Fitting a nanobody to an alanine-rich helical surface

How does a binder grip a surface that offers so few side chains to hold? This site on an antibiotic biosynthesis monooxygenase from Glycomyces is mostly helical and rich in alanine and glycine, with a few leucines and polar residues among them.

The target sequence is: MRSHRPHHNARAAPVQSSIGSGYGGAMIVVHAYVYAQTEHREAYRAGLQAMREATLAGDAGCLEYSVWADSDDPDKFVFVERWTDLASLKAHIDAPHHVGASAALEALRARPADIHVFEAEPIDL

The starting nanobody is: QVQLQESGGGLVQAGGSLRLSCAASGSNSDFIIAGWYRQAPGKQREFVAISHDDKGPYAGSVKGRFTISRDNAKNTVYLQMNSLEPEDTAVYYCNVLIDDRFYWGQGTQVTVSA

The predicted pose of the binder on its target:
């Protein structure tokens, strides 16, 4: 029994049949929090939308790529992303459209992006 | 389908001026974002100026010396560069958001001699 706990580690067998990935690994989840300079928020929002459209049009392995605005802070947005694997995410980061748009978006950002990346498997509730 | 053409670069002595132009073809839309970036040899590309409604931001190193402007009738963004310094030597690129996509120009060389 491989366990850590304090004293137990029951490694749950992943339920992968509903994922559809077909690669025997977990999907990759990304939450990227980004912050516009207030005076440039509308241009920043338009740039985020352009990044989304280019990603959905051309980046293999993208399962979800959506942009959401925070309900309290109008300058705060989050990308919610799912990728079939880490290789697909790395290819996206290195894609010419991503590199090019990121330079413009960085100039309009109020603070560095706060990016969280997870391996995840869906589970039933 | 959108093409960008930068022009107006060249060799100039320190203290001189240049005006860069970036003209878009292949679209009837106005720019949503239009900006200038530069890359000196051996350095990363850096932000110079962005026009959203004709007002910055500008990089601190060019503020007060450079002015970004637009002519929407010509689908053109300009960078007026005054009081040029040798440290301004770089390839200058325009970048625009138009038709929901970002486009980059191929660059124009600016060389400022001491």
């Amino acid at each position: 029994m491989r366990s850590h706990r304090p004293h137990h580690n029951a490694r749950a067998a992943p339920v992968q049949s509903s994922i559809g990935s077909g690669y025997g690994g977990a999907m990759i989840v990304v939450h990227a929090y980004v912050y516009a300079q207030t005076e440039h928020r509308e241009a920043y929002r338009a740039g985020l939308q352009a990044m989304r459209e280019a990603t959905l049009a051309g980046d293999a392995g993208c399962l979800e790529y959506s942009v959401w605005a925070d309900s309290d802070d109008p300058d705060k947005f989050v990308f919610v992303e799912r990728w079939t694997d880490l290789a697909s995410l790395k290819a996206h980061i290195d894609a010419p459209h991503h590199v090019g748009a990121s330079a413009a978006l960085e100039a309009l950002r109020a603070r560095p992006a706060d990016i969280h990346v997870f391996e995840a498997e869906p589970i039933d509730l | 389908q959108v093409q960008l053409q930068e022009s107006g670069g060249g060799l100039v002595q320190a203290g001189g001026s240049l005006r860069l132009s970036c003209a878009a073809s292949g679209s009837n839309s106005d720019f949503i974002i239009a900006g200038w970036y530069r890359q000196a040899p051996g350095k990363q590309r850096e932000f110079v100026a962005i026009s959203h409604d004709d007002k910055g931001p500008y990089a601190g190193s060019v503020k007060g010396r450079f002015t970004i402007s637009r002519d929407n009738a010509k689908n053109t963004v300009y960078l007026q560069m005054n009081s040029l310094e040798p440290e301004d030597t770089a390839v200058y690129y325009c970048n625009v958001l138009i038709d929901d996509r970002f486009y980059w120009g191929q660059g124009t060389q600016v060389t400022v001699s001491a």

All structures here are computed rather than measured, so every effect on binding is a prediction. Numbering runs sequentially along each chain, not by an antibody scheme. Each step makes one or more swaps in the parent, meaning the best design so far.

Step 1. Binder I50, in CDR2, rests against target L108. True or false: I50D is predicted to strengthen binding.

Result: False; predicted binding gets far weaker, and the swap is dropped. The variant has no reliable placement on the target. A likely reason is the cost of burying a charged carboxylate against leucine.

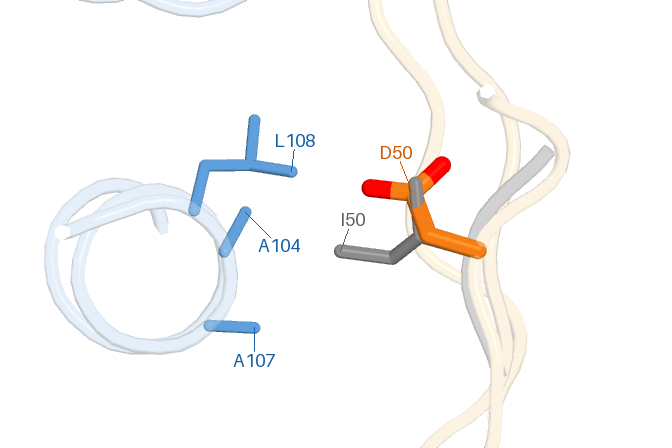
I50D is laid onto the parent's pose near target A104, A107 and L108, with the old side chain gray, the new one orange and target residues blue. Only one of the repeated predictions is pictured each time, with dashes for its possible hydrogen bonds; some don't hold up in repeat predictions, and the text doesn't count them.

Step 2. Binder I32, in CDR1, grazes target A46, and binder D100, in CDR3, grazes target A50. What is your verdict on I32V with D100P: a help, a hindrance, or neither?

Result: A predicted help, and both swaps enter the parent. V32 still only grazes A46, while P100 lies against target E53. Binder I50, L97 and F102 gain contacts with target A104, A50 and G100 respectively, though some other packing is lost. Removing a negative charge near E53 may contribute, but neither swap can be credited alone.

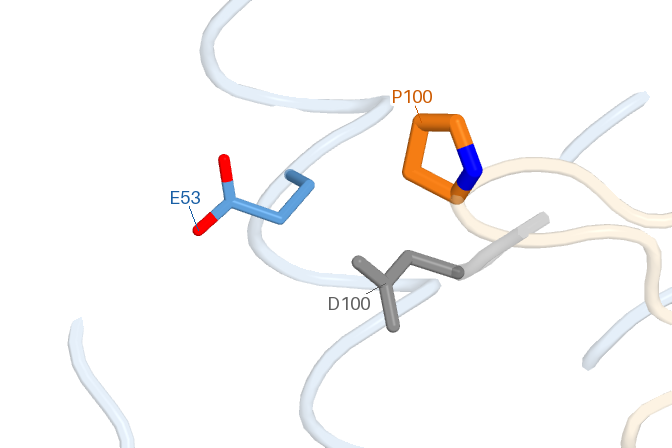
D100P is shown with target E53.

Step 3. Binder I33, in CDR1, sits against target A43. If we introduce I33L, should we expect the binder to improve?

Result: No, expect a large decline; the parent stays. L33 meets target L108 instead, and binder L97, F102 and W104 lose their contacts with target A50, G100 and A103 respectively. Leucine is just as hydrophobic, so its different branching probably upsets the fit.

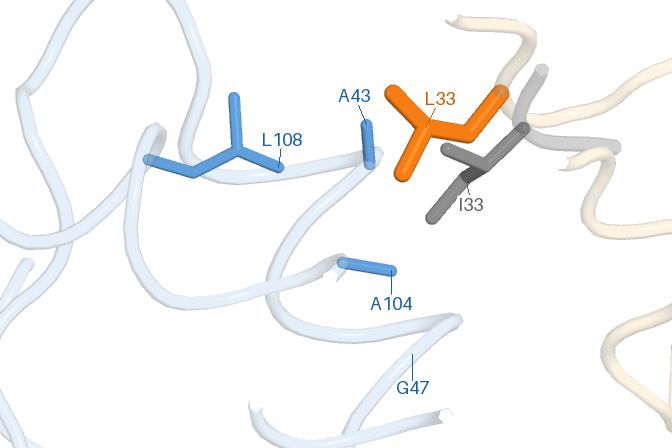
I33L is shown with target A43, G47, A104 and L108.

Step 4. Binder G56, in CDR2, just brushes target H40. Would you expect G56S to destabilise the complex?

Result: No, the complex is predicted to be stabilised, and S56 is carried forward. The serine makes no lasting target contact. Binder Y37 moves from target A103 to A104 and binder F102 regains target L105, while binder I50 and P57 lose some packing. These contacts do not clearly explain the gain; serine may make the loop less flexible.

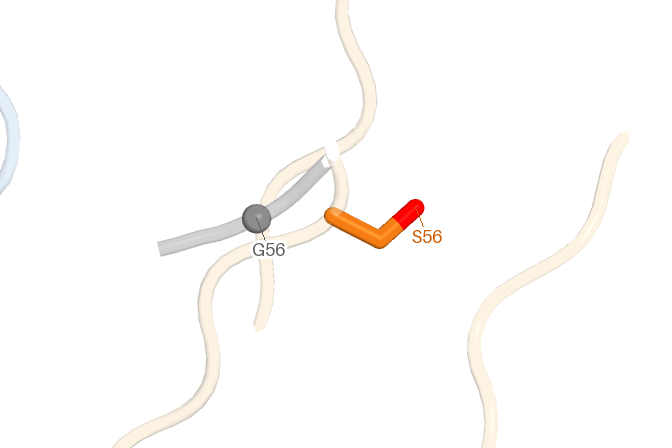
G56S is shown with no target residue close enough to draw.

Step 5. Binder I33 still lies against target A43. True or false: I33N is predicted to strengthen binding.

Result: False; computed binding is far weaker, so I33 stays. No dependable bound arrangement emerges. A polar amide probably suits the alanine methyl poorly, and together with I33L this suggests that both shape and hydrophobicity matter here.

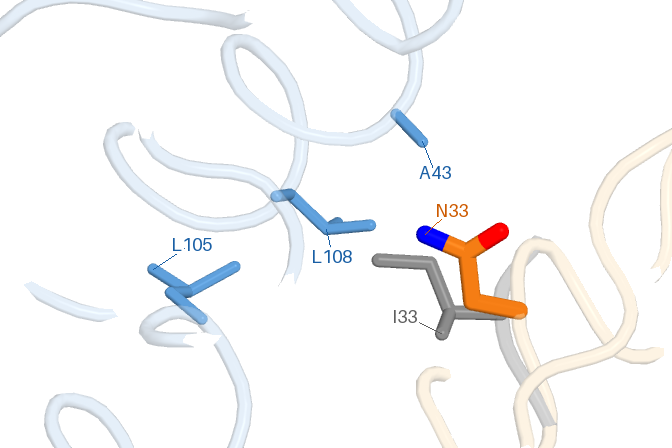
I33N is laid onto the parent's pose near target A43, L105 and L108.

Step 6. Binder P57, in CDR2, leans on target H40. Is P57L a help, a hindrance, or neither for binding?

Result: Neither, really; predicted binding is about the same, and the parent keeps P57. L57 only skims target Q37, H40, A107 and L108, and packing elsewhere is reshuffled. The larger side chain seems to trade a snug contact for loose ones with no net benefit.

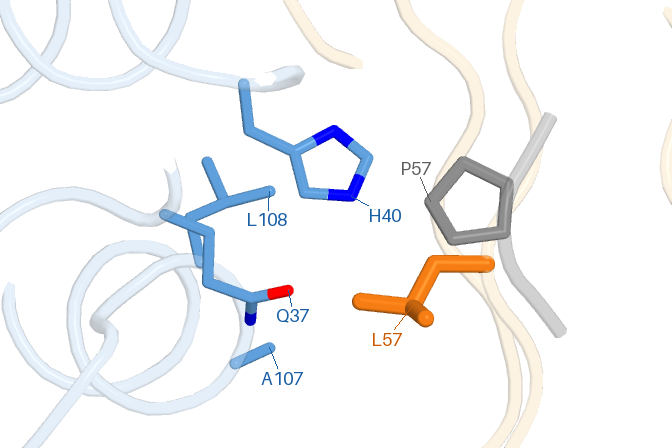
P57L is shown with target Q37, H40, A107 and L108.

Step 7. Binder R101, in CDR3, lightly touches target A50, E53, A54 and A57. If we introduce R101E, should we expect improvement?

Result: No, expect a steep decline; R101 is retained. E101 grazes target A54 and H97, and the nanobody shifts. Binder H52 loses its hydrogen bond to target H40, and binder D99 comes close to the like-charged target E53. Reversing the charge probably makes this loop too negative for its neighbourhood, so even a lightly touching residue can matter.

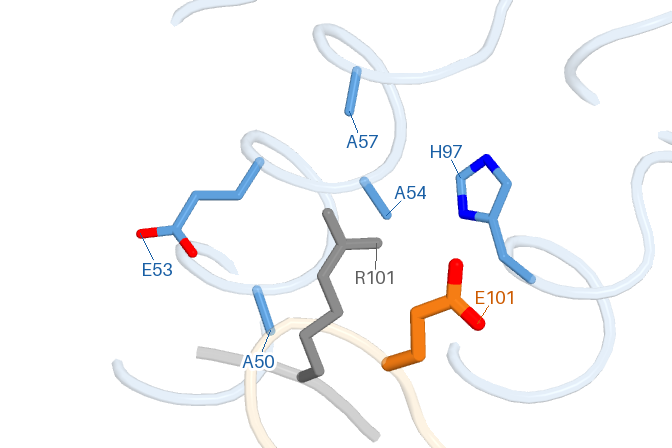
R101E is shown with target A50, E53, A54, A57 and H97.

Step 8. Binder H52, in CDR2, hydrogen-bonds to target H40 and nestles against both H40 and A43. Would you expect H52E to destabilise the complex?

Result: Yes, the modelled complex is greatly destabilised, and the swap is discarded. E52 still touches H40, but the hydrogen bond and the A43 contact are gone. Those losses, perhaps with repulsion from nearby target E39, are the likely cause.

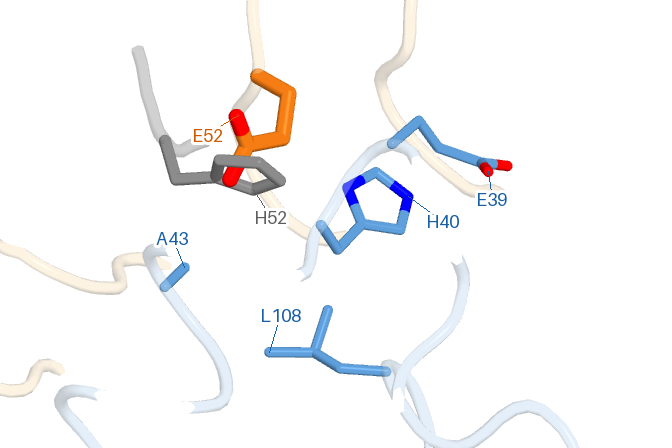
H52E is shown with target E39, H40, A43 and L108.

Step 9. Binder L97, in CDR3, covers target A46. True or false: L97M is predicted to strengthen binding.

Result: False; predicted binding gets weaker, and L97 stays. M97 reaches both A46 and A50 of the target, and binder K55 now touches target H40. The added contacts do not explain the decline, though flexible methionine may cost more to hold in place.

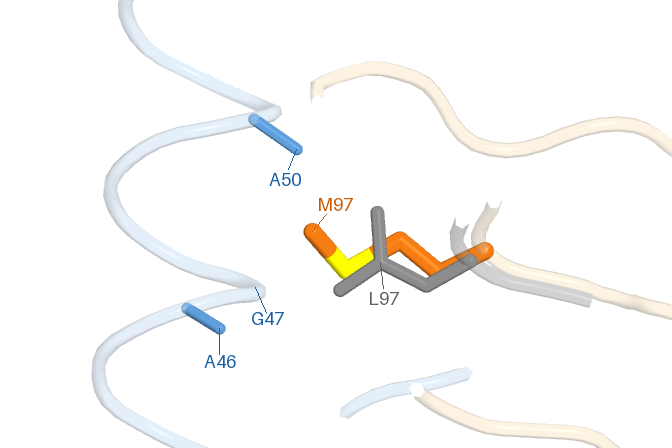
L97M is shown with target A46, G47 and A50.

Step 10. Binder F102, in CDR3, lies across target G47, A50, A101, A104 and L105. What is your verdict on F102W: a help, a hindrance, or neither?

Result: A predicted hindrance, so the parent is unchanged. W102 keeps the same neighbours and adds a hydrogen bond to the backbone of G47. The contacts alone do not account for this outcome; the larger ring may fit less comfortably between the helices.

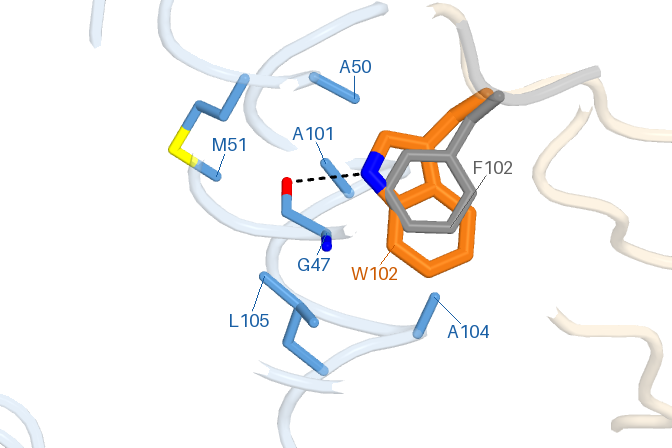
F102W is shown with target G47, A50, M51, A101, A104 and L105.

Step 11. Binder V32 makes only glancing contact with target A46. If we introduce V32Y, should we expect the binder to improve?

Result: No, expect a decline; V32 remains. Y32 sits more fully against A46, which leaves the loss unexplained by contacts. One possibility is that CDR1 accommodates the bulky ring poorly.

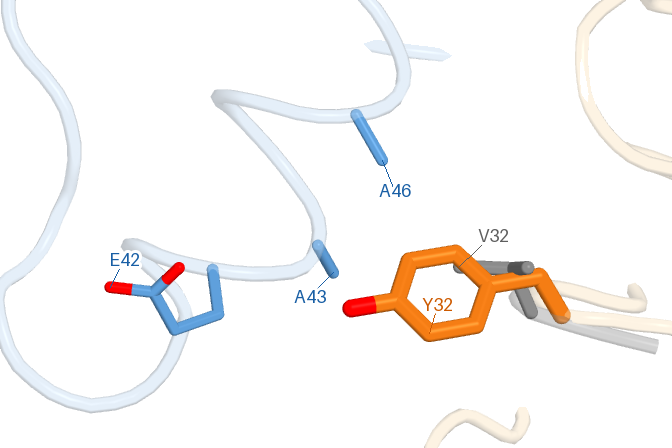
V32Y is shown with target E42, A43 and A46.

Step 12. Binder I33 meets target A43, while binder F102 spans the target patch around G47 and A104. Would you expect I33L with F102M to destabilise the complex?

Result: Yes, severe destabilisation is predicted, and neither swap is kept. The variant cannot be placed with confidence. Since I33L was already very damaging in an earlier parent, this step says little about methionine itself.

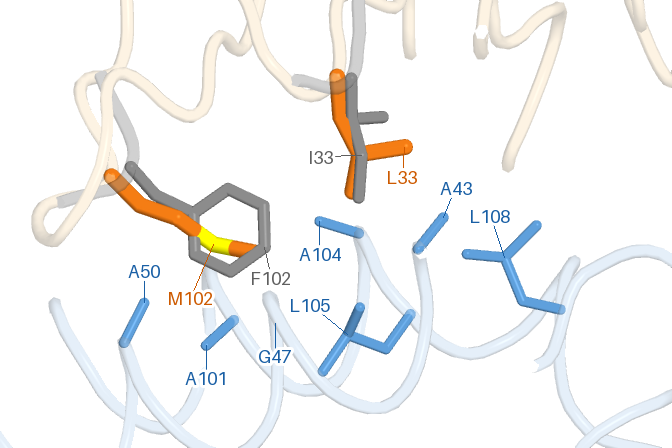
F102M and I33L are shown with target A43, G47, A50, A101, A104, L105 and L108.

Step 13. The ring of binder F102 touches target G47, A50, A101, A104 and L105. True or false: F102Q is predicted to strengthen binding.

Result: False; modelled binding is far weaker, and F102 stays. No trustworthy pose is found. Glutamine probably cannot replace a flat hydrophobic face here, and the tryptophan result suggests that ring size matters too.

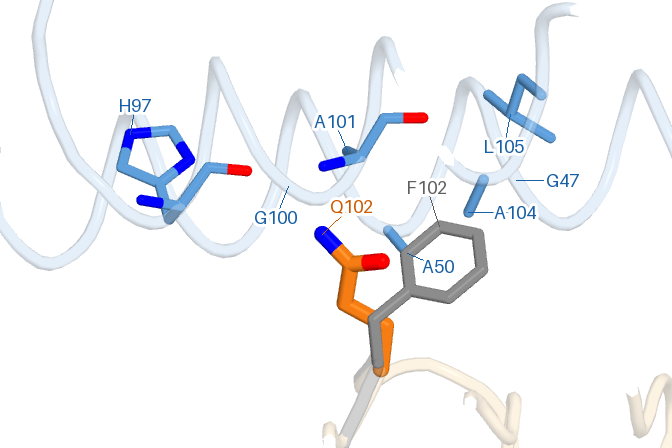
F102Q is laid onto the parent's pose near target G47, A50, H97, G100, A101, A104 and L105.

Step 14. Binder I33 and I50 rest on target A43 and L108 respectively. Is I33V with I50P a help, a hindrance, or neither?

Result: A large predicted hindrance, and both isoleucines stay. The bound arrangement becomes uncertain. Valine shortens one hydrophobic side chain and proline may distort the backbone at the other, but their effects cannot be separated.

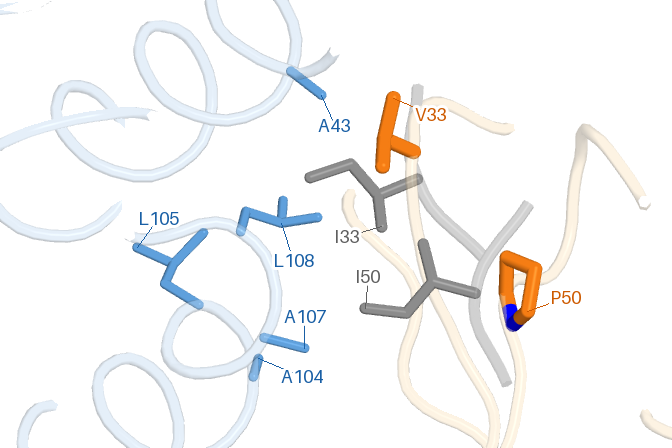
I33V and I50P are laid onto the parent's pose near target A43, A104, L105, A107 and L108.

Step 15. Binder P100 lies against target E53. If we introduce P100N, should we expect the binder to improve?

Result: Yes, improvement is expected, and N100 joins the parent. It gives up the packing against E53 and hydrogen-bonds to the backbone of target A50. Asparagine resembles the original aspartate in size but is neutral and can donate a hydrogen bond, which plausibly suits a backbone carbonyl near a glutamate.

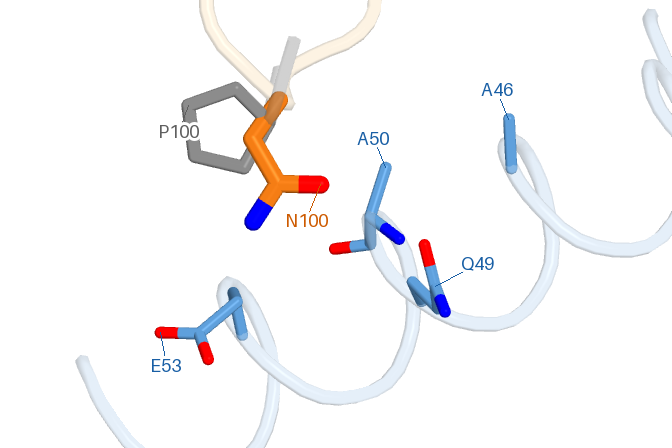
P100N is shown with target A46, Q49, A50 and E53.

Step 16. Binder H52 hydrogen-bonds to target H40 and touches target A43, while binder N100 bonds to the target backbone at A50. Would you expect H52F with N100A to destabilise the complex?

Result: Yes, the complex is predicted to be far less stable, and the parent stands. F52 lies against target E42, A43 and A46, and A100 against target E53. Binder L97 moves from target A46 to A50, which binder F102 no longer covers. Both hydrogen bonds vanish, a likely cause, although each swap's share is unknown.

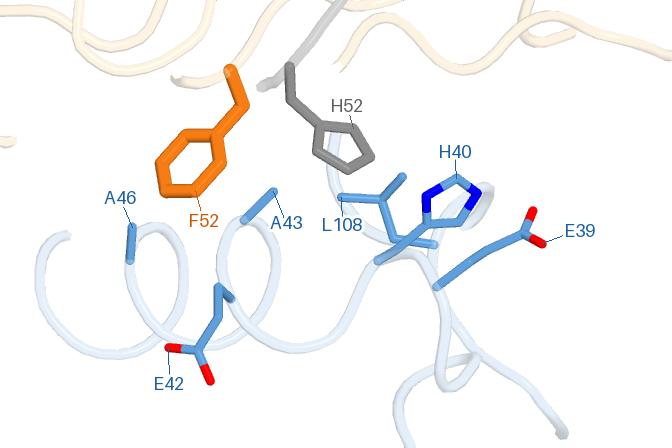
H52F is shown with target E39, H40, E42, A43, A46 and L108.

The best design overall carries I32V, G56S and D100N, the last reached by way of proline. It is predicted to bind far better than the start, with a confidently modelled interface.

Its sequence is: QVQLQESGGGLVQAGGSLRLSCAASGSNSDFVIAGWYRQAPGKQREFVAISHDDKSPYAGSVKGRFTISRDNAKNTVYLQMNSLEPEDTAVYYCNVLIDNRFYWGQGTQVTVSA

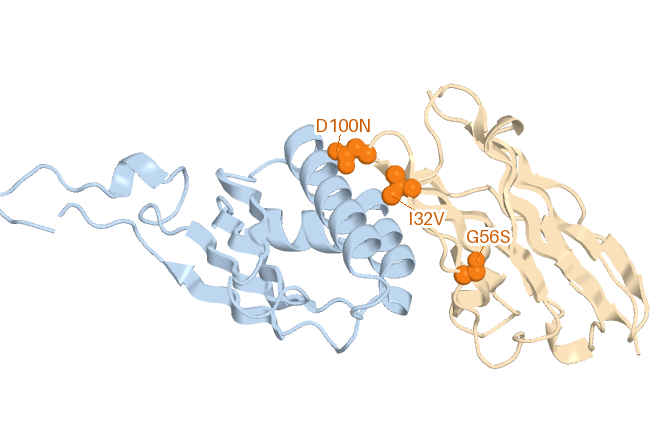
The whole final complex is shown with the target pale blue, the binder pale orange and the side chains that differ from the start as orange spheres.

What does this target want from a binder? The predictions favor closely fitted hydrophobic side chains: binder I33 on target A43, I50 on target L108, L97 on target A46, and F102 bridging the helices. Binder framework residues Y37, F47 and W104 extend this surface, with Y37 and W104 hydrogen-bonding to the target backbone at A104 and G100, though no step varies them.

Around that core, the predictions favor a histidine at binder position 52 to bond with target H40, a neutral hydrogen-bond donor at 100, serine over glycine at 56, valine over tyrosine at 32, and arginine over glutamate at 101. They disfavor polar or charged swaps at binder positions 33, 50 and 102, and acids at 52 or 101. They also caution against swaps that merely look conservative or add contacts, since I33L, L97M and F102W all lower predicted binding.